Scientist: The target is a CBS domain-containing protein from Ostreococcus: MVPTCRDFMTPARACITATTDDTIESVVHALAYDGVGCVCVLDAGKPVGVVTKADALEWWLEKLPMDCACGAVANKAVIQASPWMTRDEVSAVLMRNRVHHVAVTDRDGVFVGLVSAWDIAREVGRAYELPFWQEFFERVRQPRLRGSRPTRSSAPAA

The starting design is a 65-residue minibinder: MIFEDESDYETIDAILDVIEDFGEASKRIREVVKDPKEQESILNLLEAQKEDNIELLELRYGLSR

Structure prediction before any mutation:
């Protein structure tokens, strides 16, 4: 059987999410230090925003107040995928929409997981049996910063 | 332009390392994966992850200032 998003996604329970009332400070710190590629902003379990590091950089450059509610600034159309999409289908969604993360939602629009370019790359390395892929992934898992420690969260899949 | 802060140079060096690592991985993919559509797909995934790593370094740099 061909793997689908439910097989390789980061499930919702393993994602870092925010409510619309959480501050942008908490979201920015999660992106910088908690080892996640994005933070999904939820309203009643449904995604209303996906915040990336690029978004956080723009907020920083605009000097937004850190106590601002993230729901006030994260209101973008959320690109969504089905749990049953294959690797190739969700890759096309990422490429077509020029995003690196997509929220996976059930039939009712409830957030059930996240697929990132990282998740797909890991699945590709598994499928092609590329031994250099493991060494590469270990080397680039967390780029070094001055004095920083690798986080304990999963690779930047979420 | 003269950079006076060591953290500026450390961030620039880290970004250059990311670019080099992903460049080497891309070269190996072009050598190993011969189907052009699969090669392009994999290279796009690498580019996305490279951008994410650079953005992490930039965000951490901004927060450290």
């Amino acid at each position: 059987m061909v793997p689908t998003c439910r097989d390789f996604m980061t499930p919702a329970r393993a994602c870092i999410t925010a409510t619309t009332d959480d501050t942008i400070e908490s979201v920015v710190h999660a992106l910088a230090y908690d080892g996640v590629g994005c933070v999904c902003v939820l309203d009643a379990g449904k995604p209303v925003g996906v915040v990336t590091k690029a978004d956080a950089l723009e907020w920083w450059l605009e000097k937004l107040p850190m106590d601002c509610a993230c729901g006030a600034v994260a209101n973008k159309a959320v690109i969504q995928a089905s749990p049953w999409m294959t690797r190739d289908e969700v890759s096309a969604v990422l490429m077509r929409n020029r995003v690196h993360h997509v929220a996976v939602t059930d039939r009712d629009g409830v957030f059930v997981g996240l697929v990132s370019a990282w998740d797909i790359a890991r699945e590709v390395g598994r499928a092609y049996e590329l031994p250099f892929w493991q060494e590469f992934f270990e080397r680039v898992r967390q780029p070094r910063l001055r004095g920083s420690r690798p986080t304990r969260s999963s690779a930047p899949a979420a | 332009m003269i950079f006076e802060d060591e953290s500026d140079y450390e961030t620039i060096d880290a970004i250059l390392d990311v670019i080099e690592d992903f460049g080497e991985a891309s070269k190996r993919i072009r050598e190993v994966v011969k189907d052009p559509k699969e090669q392009e797909s994999i290279l796009n995934l690498l580019e996305a992850q490279k951008e994410d790593n650079i953005e992490l370094l930039e965000l951490r740099y901004g927060l450290s200032r």

How does it sit?

Colleague: Every structure and outcome here is predicted rather than measured. The binder has two helices. Helix 1 lies against the target's aromatic F132, W133 and F136. Helix 2 runs from target Y128, past A117 and W118, to Y33 and W60. Each variant modifies the template, meaning the best design so far.

Scientist: What does L56→E do in helix 2?

Colleague: It comes out behind in the prediction. Leucine rests against target A32, K53 and P143, whereas with glutamate the binder cannot be placed reliably. A charge probably suits this largely nonpolar spot poorly, despite the nearby lysine.

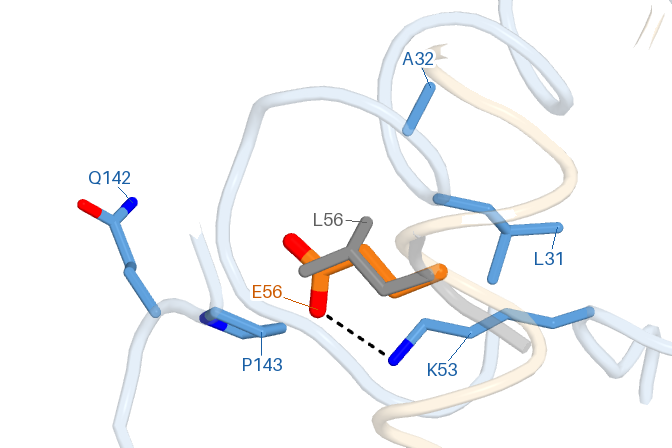
L56→E near target A32, K53 and P143, with the old side chain gray, the new one orange and target residues blue. Here and below, any dashes link polar atoms that lie close in one sampled model; some don't hold up in repeat predictions, and the text doesn't count them.

Scientist: And I42→L, earlier in that helix?

Colleague: Predicted binding is about the same. Leucine keeps target V124 and W133 but loses Y128, while binder L46 and Q49 gain target F137. Either branched hydrophobic shape seems acceptable.

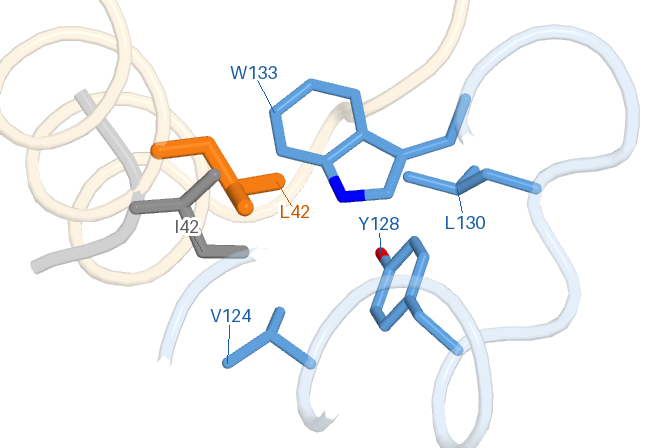
I42→L beside target V124, Y128 and W133.

Scientist: What about N53→D in helix 2?

Colleague: It comes out level. Asparagine's hydrogen bond to the target V140 backbone and its contact with P143 disappear. Binder D21 gains a salt bridge to target R144, which may compensate.

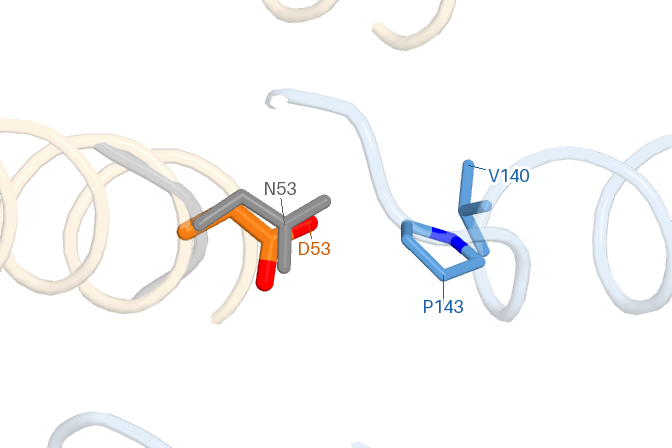
N53→D near target V140 and P143.

Scientist: L63→M, at that helix's end?

Colleague: The prediction hardly moves. Methionine, also hydrophobic, retains leucine's contacts with target V28, Y33 and W60 and adds A32, without evident benefit.

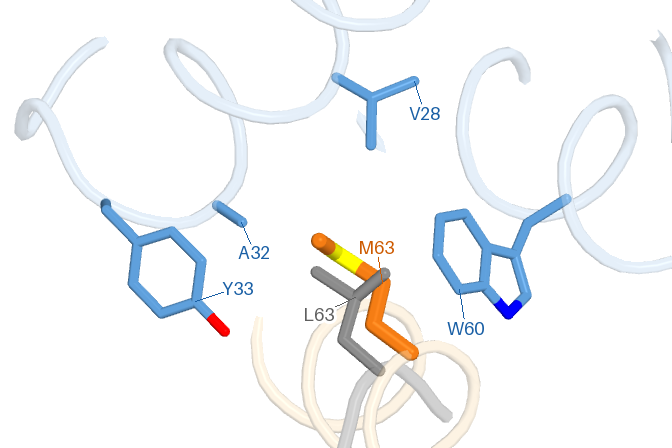
L63→M among target V28, A32, Y33 and W60.

Scientist: How does L45→M fare in helix 2?

Colleague: It is expected to bind about as well as the template. Leucine touches target A117, I120 and A121. The more flexible methionine keeps the first two, apparently enough for this nonpolar patch.

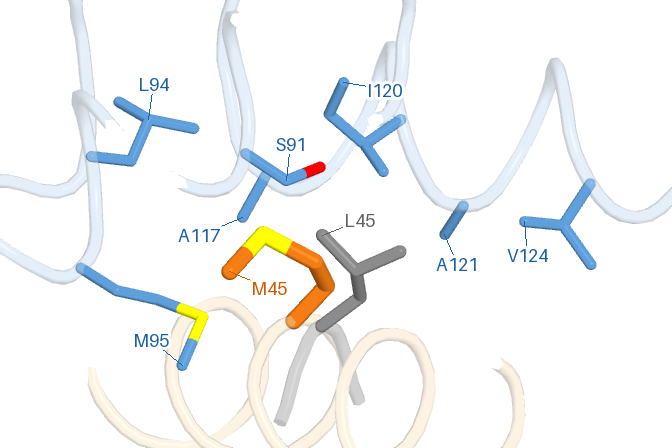
L45→M facing target A117, I120 and A121.

Scientist: And S7→Q, early in helix 1?

Colleague: No real change is predicted. Neither polar side chain holds a lasting contact with the target, so the extra length probably has little to act on.

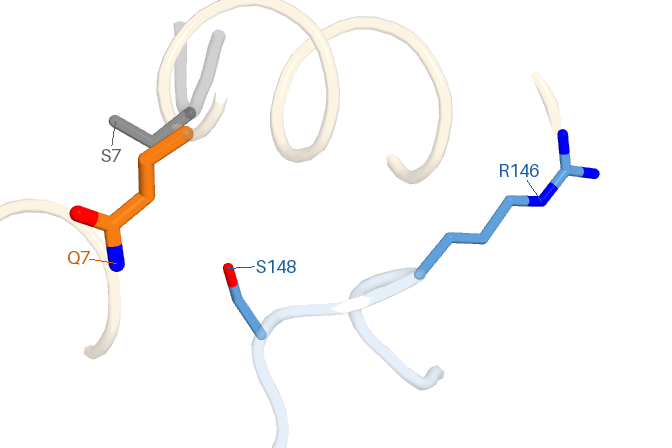
S7→Q with target R146 and S148.

Scientist: What happens with L45→D?

Colleague: A weaker binder is expected. Where leucine covers target A117, I120 and A121, the aspartate variant has no dependable bound arrangement. Burying a carboxylate there would strip away its water without supplying a partner, a likely reason.

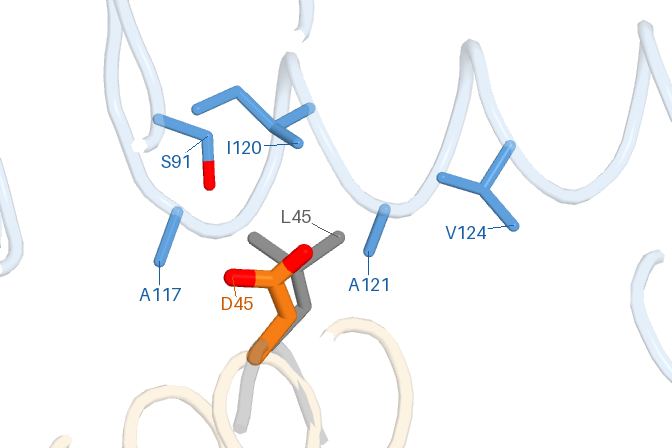
L45→D near target A117, I120 and A121.

Scientist: And L45→I?

Colleague: That one roughly ties with the template, still the starting design. Isoleucine preserves the contacts with target A117, I120 and A121, suggesting that nonpolar character matters more here than exact shape.

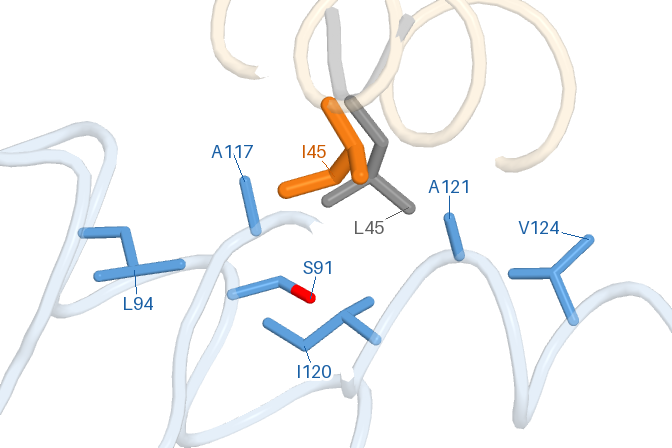
L45→I beside target A117, I120 and A121.

Scientist: What about Q49→M, midway along helix 2?

Colleague: It comes out far ahead in the prediction and becomes the template. Glutamine touches only target W118, while methionine also reaches A117, A121 and F137. A flexible nonpolar chain plausibly fills this hydrophobic pocket better than an amide that needs hydrogen bonds. Binder D52 and N53 also gain contacts with target W118, the former a hydrogen bond, although binder L45 loses target A121.

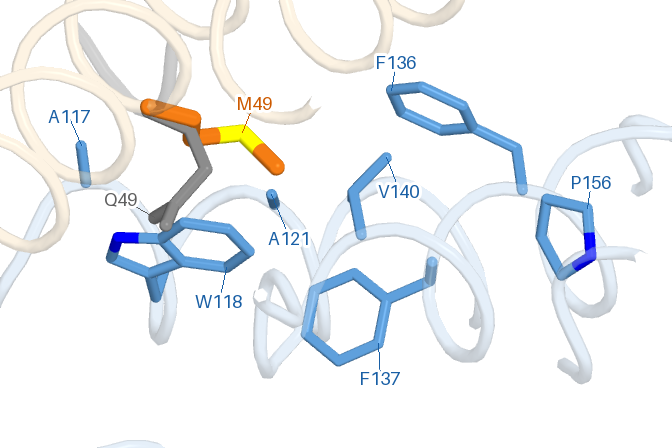
Q49→M among target A117, W118, A121 and F137.

Scientist: V33→M, in the loop between the helices?

Colleague: Expected binding is essentially unchanged. In this template valine has no persistent target contact. Methionine reaches target Y128, but perhaps too peripherally to matter.

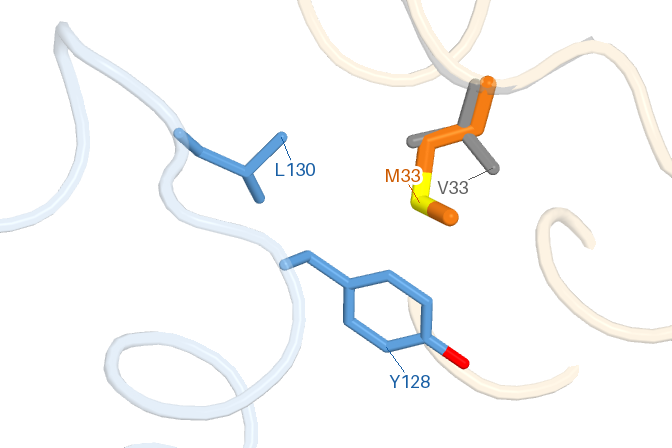
V33→M near target Y128 and L130.

Scientist: And G62→A, late in helix 2?

Colleague: This variant is expected to be a stronger binder, so A62 joins M49 in the template. Both glycine and alanine make a backbone hydrogen bond to target W60, and binder R60 loses its packing against target A32, so the contacts don't explain the gain. Alanine's greater helix preference may steady this end.

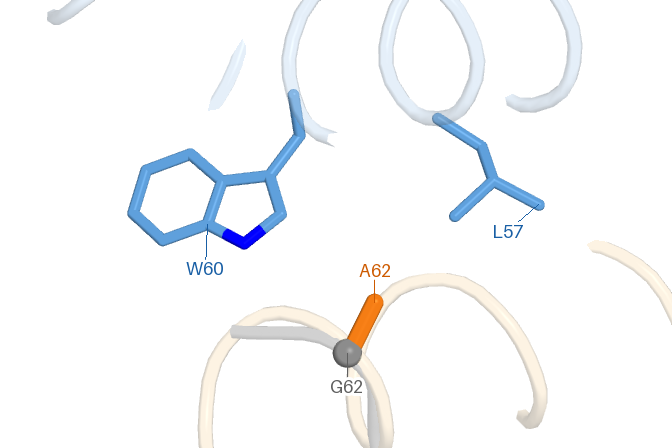
G62→A beside target L57 and W60.

Scientist: What does F22→I do in helix 1?

Colleague: The prediction puts it behind. Phenylalanine spans target F136 and V140, whereas isoleucine keeps only F136. The binder shifts, and although its V18 picks up target V140, its D52 and N53 lose target W118. The broad ring may help seat both helices.

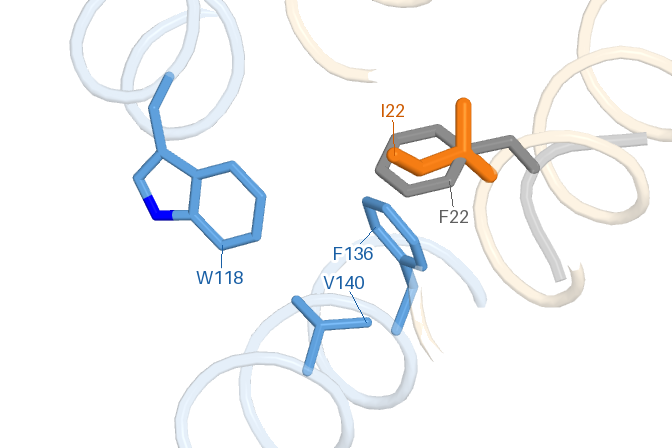
F22→I with target W118, F136 and V140.

Scientist: How about E55→D in helix 2?

Colleague: It comes out even. Glutamate leans on target A54, while the shorter aspartate only grazes K53 and A54. That packing apparently contributes little.

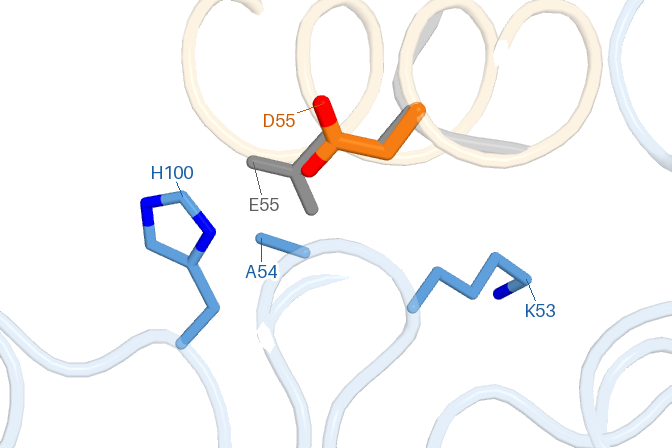
E55→D near target K53 and A54.

Scientist: And next door, L56→G?

Colleague: Predicted binding stays about level. Glycine gives up target A32 and P143 and just brushes K53, while binder R60 gains packing against target A32. Since the side chain seems dispensable, glutamate's earlier setback more likely reflects its charge than lost packing.

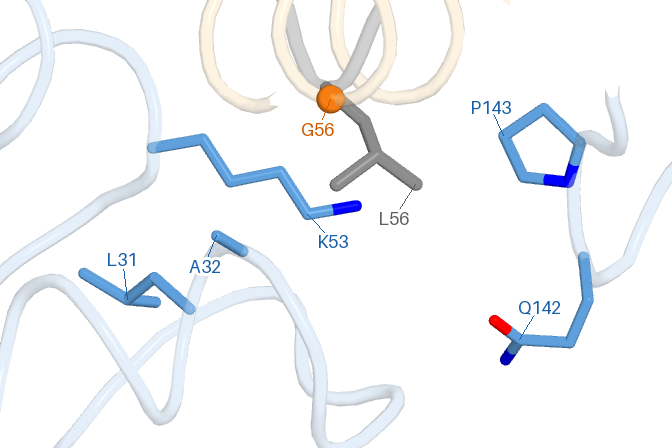
L56→G beside target A32, K53 and P143.

Scientist: What of A25→V in helix 1?

Colleague: It is neither ahead nor behind. Alanine touches target F136, and the larger valine adds F132 and W133. The aromatic patch seems to have room, but extra contacts need not improve a design.

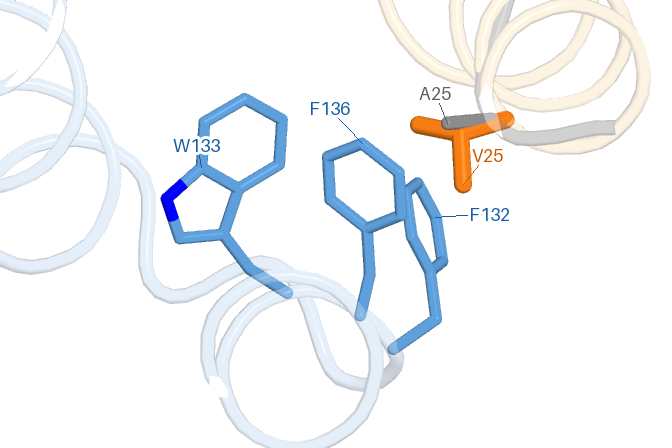
A25→V facing target F132, W133 and F136.

Scientist: What happens with M49→D?

Colleague: A much weaker binder is expected. Aspartate keeps target A117 and W118 and hydrogen-bonds to the W118 backbone, but loses A121 and F137. Binder D52 and N53 also let go of target W118. The new bond probably cannot repay burying a charge and leaving the pocket underfilled.

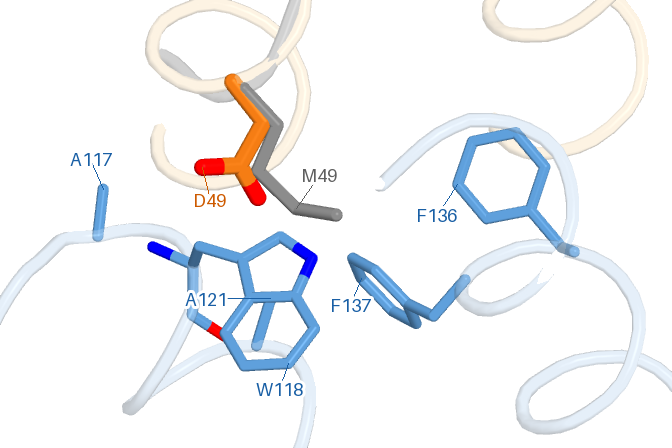
M49→D among target A117, W118, A121 and F137.

Scientist: And L56→F?

Colleague: It roughly matches the template in the prediction. The ring keeps target K53 and P143, while target A32 is taken up by binder R60. Together with glycine, this suggests the position tolerates very different uncharged residues.

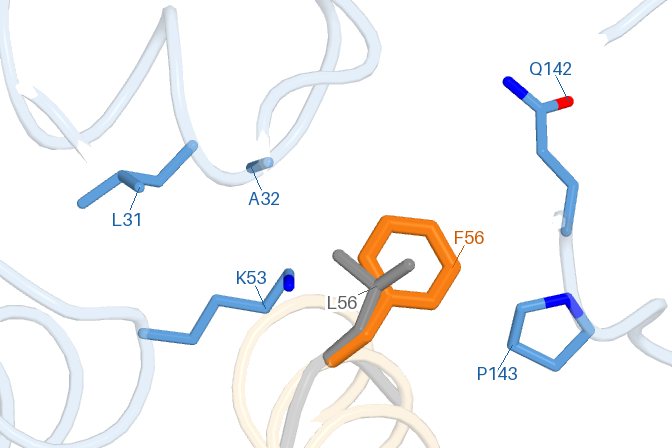
L56→F near target A32, K53 and P143.

Scientist: What about D17→N in helix 1?

Colleague: Little difference is predicted. Aspartate forms salt bridges with target R146 and R152, and neutral asparagine keeps neither. Such pairs may be worth little when water competes for the charges.

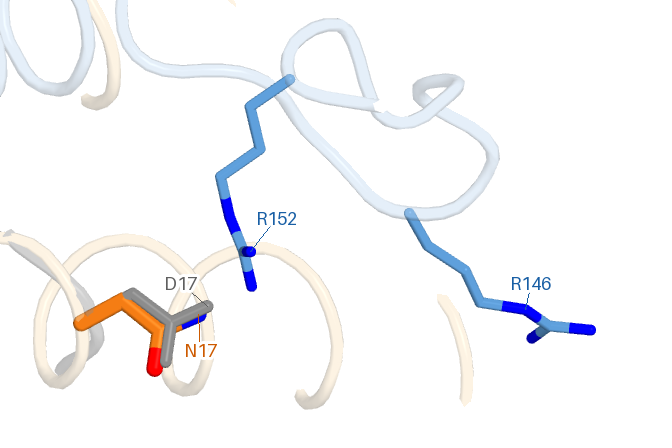
D17→N with target R146 and R152.

Scientist: Which design is best overall?

Colleague: Q49→M/G62→A, which comes out far ahead of the start and has a confidently predicted interface: MIFEDESDYETIDAILDVIEDFGEASKRIREVVKDPKEQESILNLLEAMKEDNIELLELRYALSR

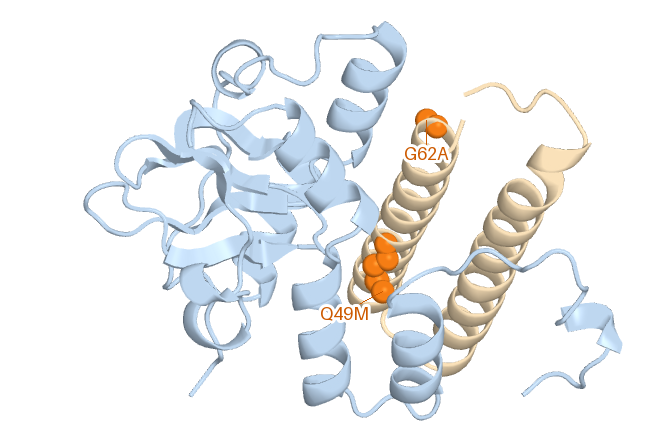
The whole complex, target pale blue and binder pale orange, with the Q49→M/G62→A side chains as orange spheres.

Scientist: So what does this target want from a binder?

Colleague: The predictions favor a nonpolar center. That means methionine at binder position 49 against target A117, W118, A121 and F137, leucine or a similar hydrophobic residue at 45, and phenylalanine at 22 across target F136 and V140. They also prefer alanine to glycine at 62, possibly for helix stability. The replacements at binder 7, 17, 25, 33, 42, 53, 55 and 63 make little difference. What they disfavor is trading the ring at 22 for isoleucine, or placing an acidic side chain at 45, 49 or 56.